Side-chain swaps in a minibinder against molybdopterin synthase

The target was the catalytic subunit of molybdopterin synthase from Aspergillus fumigatus.

Target sequence: MATQPPQDQTSTTPSLPPHLDPTTYPRILTSATHNIHLELTYSTLNPTVALEHTSSPAAGANVLFLGTTRDTFEGRAVSQLSYTSYPPLALKSLMSIATRAVEKFDLKGVYIAHRLGVVPISEASIVVAVSAGHRGMAWKAAEEVLEEVKEKVEIWKREEFVDGGMEWRENRERDAEGRILSSTEGGK

Starting binder sequence: NLPDDIRRLLRQGSSEEEIVEIIVKKLLEEGGNDLSEDEIEEYRAVLRDIIKQLKEEMELEEKLEQQ

Predicted complex (target, then binder):
């Protein structure tokens, strides 16, 4: 008896938990002041929309990054990746990162979208687009934004392997031996 | 590191409900006090989903170790 439960579970509503329910997505946060668009979605990502967002008469450079699912991890064949998030914190973290990047690099626009749920081999899990007056700041900003997103944003990924194994991990980059790369890997 | 924290708590014998409450309490102590009730329930649902999948992962590991 305990459960005063979630009446929605007993009403035979679709069984998706709220964070997996597509009707609650996309989850979007924007800043008109800094021309920022942040999005978490279960839908496929559209790089063209990202570039349209960052386009500006004041921007002579636009940089786009796509993170896509690779077919191997630590020597094992990967069948797919899946991502989950806690959107209220993830969107706040993304806004903090994007706002600082706009101010540090004088960016004209920022678009960041991350796909949640299953992301098949070769499909994009993240798009990052930034624009700036010139290419030097655009490249630096894209790299720094991406590194901070991977390090700080509340999105977790899970590899599903062809052999049936599964493993949850943080969304940080790893080398071929599975070691976590530093937040500024490579010491530029 | 949320997945590793959950694995540790599962190995210590904590139940799903105990783990969810531990993590939610930590979030609220770290400045999540402006979250709505609906947002907190969404986080609980995310945690339950992760815990379920980590249990499946750990059960597979145990079977392999019994070989």
């Amino acid at each position: 008896m305990a459960t005063q439960p979630p009446q929605d579970q007993t009403s035979t509503t679709p069984s998706l938990p709220p964070h997996l329910d597509p009707t609650t997505y996309p989850r979007i946060l924007t800043s008109a002041t800094h021309n920022i668009h942040l999005e978490l979605t279960y839908s496929t990502l559209n790089p063209t929309v990202a570039l349209e967002h960052t386009s500006s008469p004041a921007a002579g450079a636009n940089v786009l990054f796509l993170g896509t699912t690779r077919d191997t991890f630590e020597g094992r064949a990967v069948s797919q990746l899946s991502y989950t998030s806690y959107p209220p914190l993830a969107l706040k973290s993304l806004m903090s990162i994007a706002t600082r990047a706009v101010e540090k690099f004088d960016l004209k626009g920022v678009y960041i979208a991350h796909r949640l749920g299953v992301v098949p081999i070769s499909e994009a899990s993240i798009v990052v687009a930034v624009s700036a007056g010139h290419r030097g700041m655009a490249w630096k900003a894209a790299e720094e934004v991406l590194e901070e997103v991977k390090e700080k944003v509340e999105i977790w990924k899970r590899e599903e392997f062809v052999d049936g194994g599964m493993e949850w991990r943080e969304n940080r980059e790893r080398d071929a031996e599975g070691r976590i790369l530093s937040s500024t890997e490579g010491g530029k | 590191n949320l997945p590793d924290d959950i694995r540790r708590l599962l190995r210590q014998g904590s139940s799903e409900e105990e783990i969810v409450e531990i993590i939610v309490k930590k979030l609220l102590e770290e400045g999540g006090n402006d979250l709505s009730e609906d947002e907190i329930e969404e986080y609980r649902a995310v945690l339950r989903d992760i815990i379920k999948q980590l249990k499946e992962e750990m059960e597979l590991e145990e079977k392999l170790e019994q070989q």

All structures and binding outcomes described here were computed, and none was measured in an experiment.

The first design put asparagine in place of Gly31, in the binder's second helix, and ranked far better than the start. Glycine had made no steady contact, whereas asparagine rested against the target's Leu89. The gain may have come from covering more surface or from replacing a flexible glycine in a helix. This became the running best.

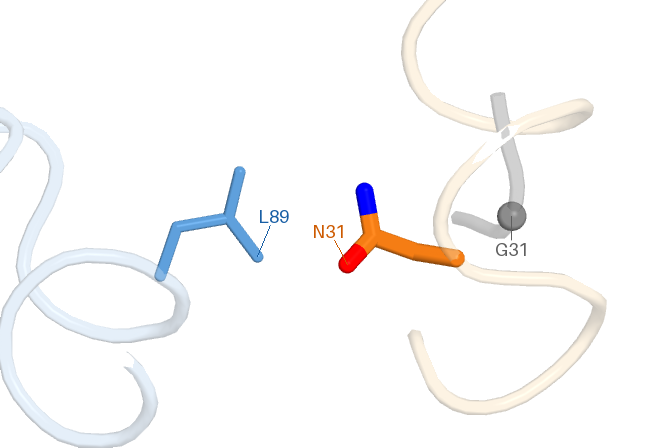
Asparagine in place of Gly31 beside target Leu89, with the old side chain gray, the new one orange and target residues blue. Throughout, dashed lines are the polar contacts of just the one model drawn; a bond that most other predictions lack is treated as absent in the text.

Glutamate in place of Gln53, in the third helix, left predicted binding about the same. A hydrogen bond to the target's Arg158 became a salt bridge, and glutamate also lay against target Trp168. The cost of stripping water from a charge may have offset the attraction. Gln53 stayed.

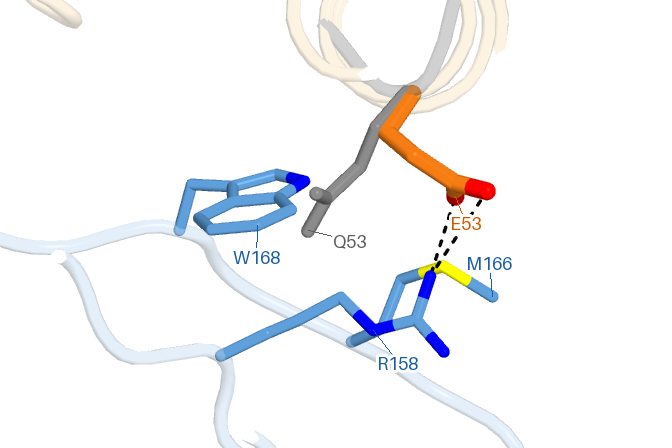
Glutamate in place of Gln53 near target Arg158, Met166 and Trp168, with the old binder laid onto the new pose.

Asparagine in place of Ala45, also in the third helix, probably ranked worse and was not kept. Both residues only grazed the target's Pro17 and His19, so the contacts offered no explanation. Asparagine's weaker tendency to form helices was one possible cause.

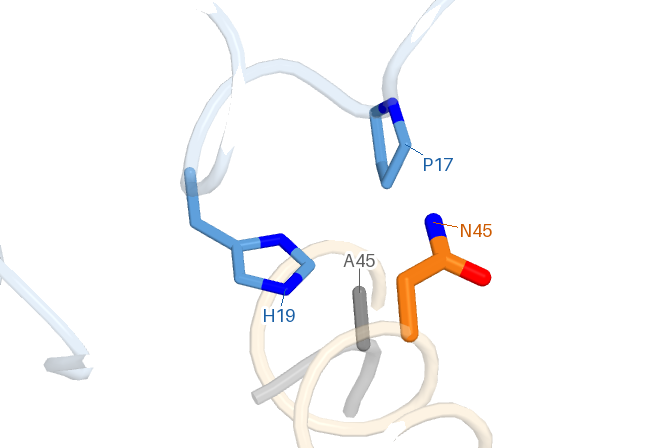
Asparagine in place of Ala45, with target Pro17 and His19.

One helical turn along, asparagine in place of Asp49 was disfavored by the calculation. Neither side chain did more than brush the target around His19 and Leu20. The binder shifted, however, and its Gln53 lost the hydrogen bond to target Arg158, while its Glu56 and Glu57 formed salt bridges there. The penalty may therefore have been indirect. Asp49 remained.

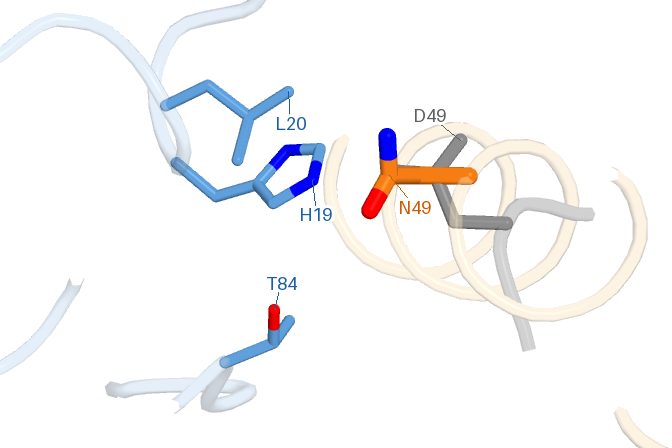
Asparagine in place of Asp49, with target His19, Leu20 and Thr84.

Methionine in place of Ile50, in the same helix, was expected to enhance affinity. Both residues lay against the target's Trp156, but the flexible, unbranched methionine perhaps fitted the broad ring more closely. The swap joined Asn31 in the running best.

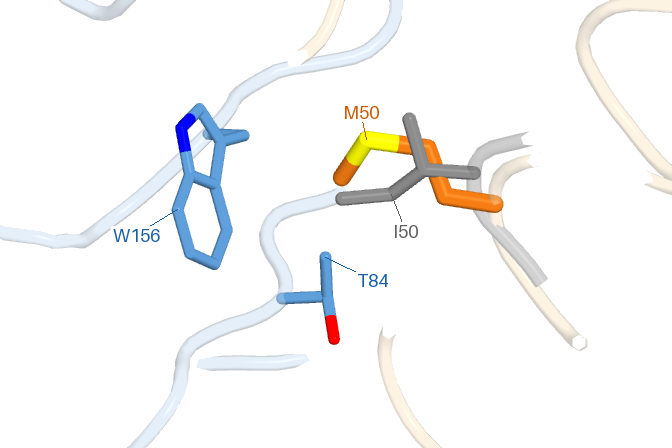
Methionine in place of Ile50, with target Thr84 and Trp156.

In the loop between the second and third helices, phenylalanine in place of Leu35 was predicted to boost binding slightly. Leucine had hardly reached the target's Tyr86 and Pro88, while the larger ring settled onto its nonpolar Pro88 and Leu89. The binder's Asn31 lost its own contact with that leucine, which may have limited the gain. Phe35 was carried forward.

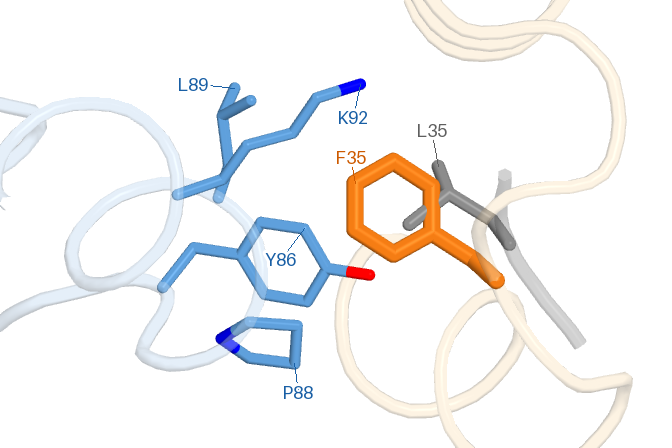
Phenylalanine in place of Leu35, with target Tyr86, Pro88, Leu89 and Lys92.

A design with phenylalanine in place of Tyr43, in the third helix, ranked worse than the running best. The ring still met the target's Tyr86, although the binder's Asn31 lost a hydrogen bond to target Lys92. These side chains differ only by a hydroxyl, so that group seemed to matter, though the contacts showed no direct role for it. Tyr43 was retained.

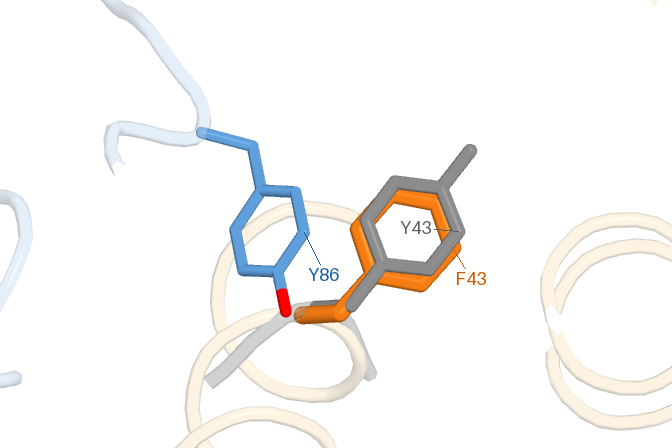
Phenylalanine in place of Tyr43, with target Tyr86.

Glutamine in place of Asn31 was predicted to be tolerated, without benefit. The longer amide kept the hydrogen bond to the target's Lys92 and reached its Leu89, and the binder's pose shifted. The extra reach apparently added little, and Asn31 stayed.

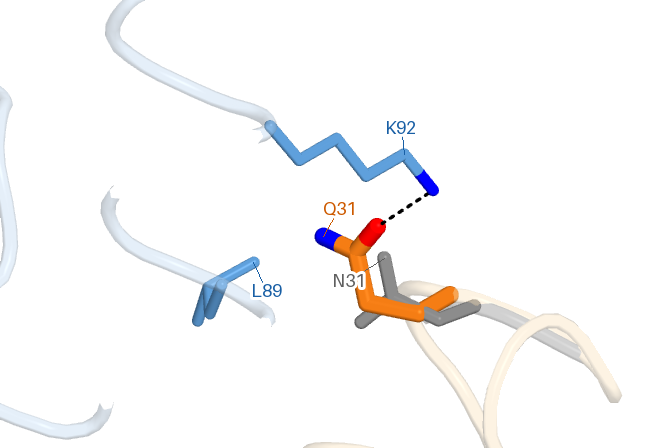
Glutamine in place of Asn31 near target Leu89 and Lys92, with the old binder laid onto the new pose.

With tryptophan in place of Gln53, the ranking barely moved. Glutamine had formed hydrogen bonds to the target's Arg158 and Trp168, whereas tryptophan simply leaned on that arginine. Farther along, the binder's Leu60 and Leu64 met target Trp168 and Glu167, respectively. New packing may have balanced the lost hydrogen bonds, and the swap was not adopted.

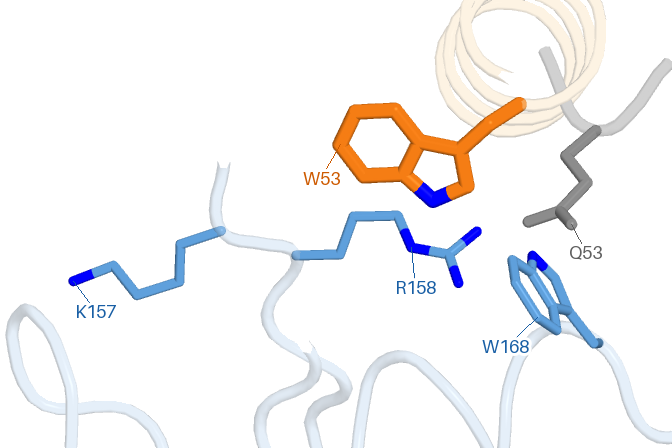
Tryptophan in place of Gln53, with target Lys157, Arg158 and Trp168.

Tyrosine in place of Glu42, in the third helix, was expected to reduce affinity sharply. Glutamate had formed a salt bridge with the target's Arg27 and a hydrogen bond to the backbone of its His19. Tyrosine still touched target Pro18, His19 and Tyr86, added packing against Arg27 and Pro87, and hydrogen-bonded to Tyr25. A neutral ring seemed a poor substitute for a well-placed carboxylate, despite its wider reach. Glu42 was kept.

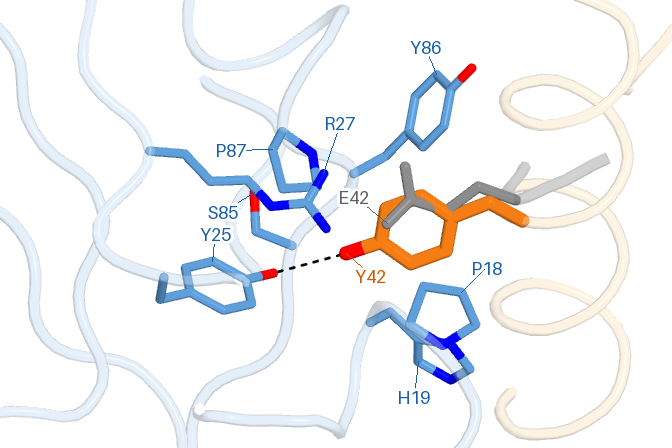
Tyrosine in place of Glu42, with target Pro18, His19, Tyr25, Arg27, Ser85, Tyr86 and Pro87.

The calculation was indifferent to leucine in place of Asn31. Leucine only skimmed the target's Leu89 and could not keep the hydrogen bond to target Lys92, which also lost its salt bridge with the binder's Asp34. The binder's Phe35 now lay against that lysine, suggesting that the polar links were replaceable. The running best was unchanged.

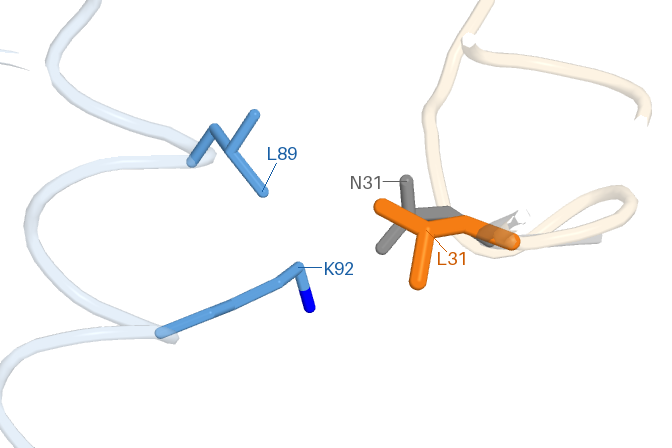
Leucine in place of Asn31, with target Leu89 and Lys92.

Valine in place of Tyr43 was predicted to be severely damaging and was discarded. Tyrosine had rested against the target's Tyr86, but with valine the binder could not be placed reliably, so there were no new contacts to interpret. A short, branched side chain may have been unable to supply the ring's support.

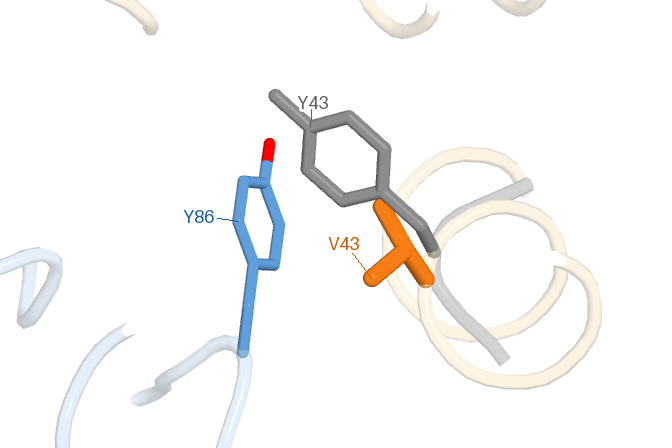
Valine in place of Tyr43, with target Tyr86.

Glycine in place of Ala45 ranked about level with the running best and was not taken up. Alanine had lightly touched the target's Pro17 and His19, and glycine grazed only the histidine. Since glycine is also a poor helix former, helix preference alone was unlikely to explain the earlier result with asparagine here.

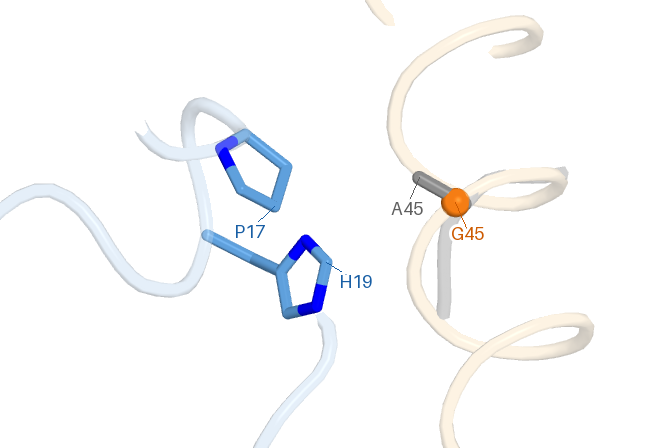
Glycine in place of Ala45, with target Pro17 and His19.

Glutamine in place of Ile40, early in the third helix, made no clear difference to expected affinity. Both residues sat at the fringe of the target's Tyr86, which perhaps left little to gain or lose. Hydrogen bonds from the binder's Asn31, Glu42 and Gln53 dropped out of the model without an evident penalty. Ile40 remained.

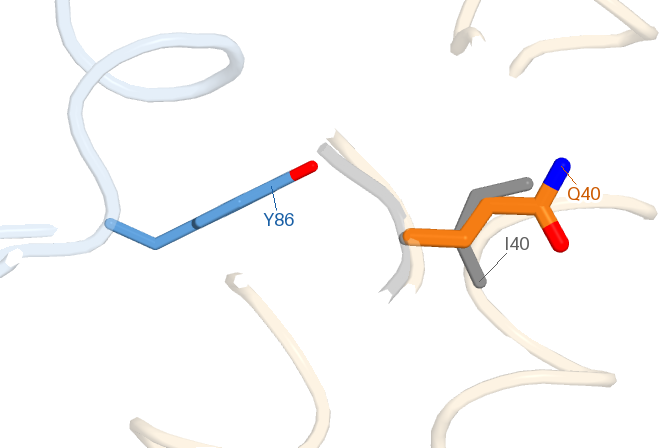
Glutamine in place of Ile40, with target Tyr86.

Histidine in place of Val46, in the third helix, was predicted to diminish binding greatly. Valine had nestled against the target's His19 and Tyr86. Histidine left that tyrosine, touched target His19, Thr84, Ser85 and Trp156, and hydrogen-bonded to the threonine, while the binder's Glu42 lost its packing against target His19. The larger, polar ring may have crowded a site suited to a compact nonpolar group. Val46 stayed.

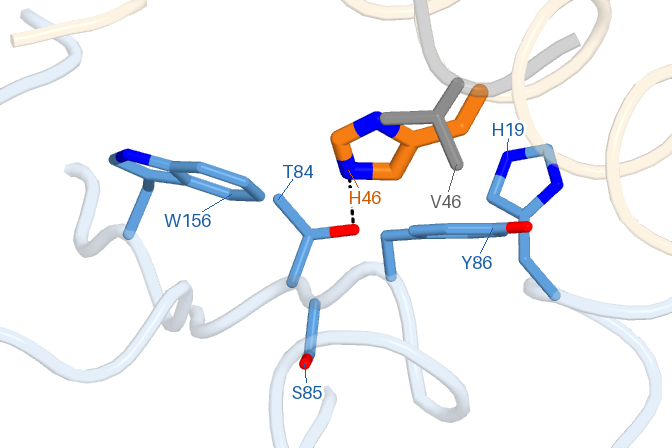
Histidine in place of Val46, with target His19, Thr84, Ser85, Tyr86 and Trp156.

Glutamate in place of Asn31 was computed to be about neutral and was not kept. It turned the hydrogen bond with the target's Lys92 into a salt bridge and touched target Leu89, while the binder's Gln53 lost its hydrogen bond to target Arg158. With amide, nonpolar and acidic residues all ranking alike, the early gain at this position seemed to owe more to replacing glycine than to any particular bond.

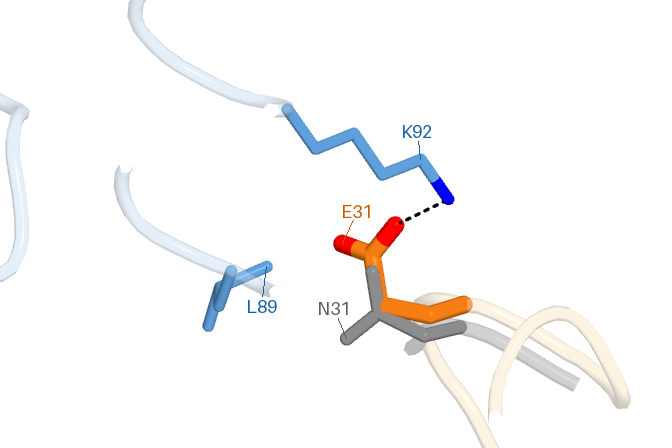
Glutamate in place of Asn31, with target Leu89 and Lys92.

The best design overall combined asparagine in place of Gly31, phenylalanine in place of Leu35 and methionine in place of Ile50. It ranked far better than the start, and its interface was predicted with moderate confidence.

Final binder sequence: NLPDDIRRLLRQGSSEEEIVEIIVKKLLEENGNDFSEDEIEEYRAVLRDMIKQLKEEMELEEKLEQQ

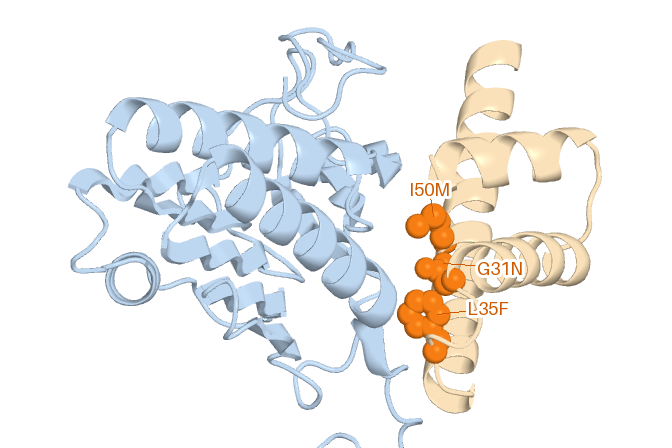
The final complex, with the target pale blue, the binder pale orange and the side chains that differ from the start as orange spheres.

Against this target, the predictions favored an interface built around the binder's third helix: glutamate at position 42 for target Arg27 and His19, tyrosine at 43 against target Tyr86, compact valine at 46 against target His19 and Tyr86, and methionine at 50 on target Trp156. Near the target's Pro88, Leu89 and Lys92, they favored replacing glycine at binder position 31, where asparagine, glutamine, leucine and glutamate served about equally, and slightly preferred phenylalanine at 35. They disfavored tyrosine at binder position 42, phenylalanine and especially valine at 43, histidine at 46, and asparagine at 49 and probably at 45. New salt bridges from positions 31 and 53 brought no predicted advantage, and wider contact did not make up for unsuitable chemistry at 42 or 46.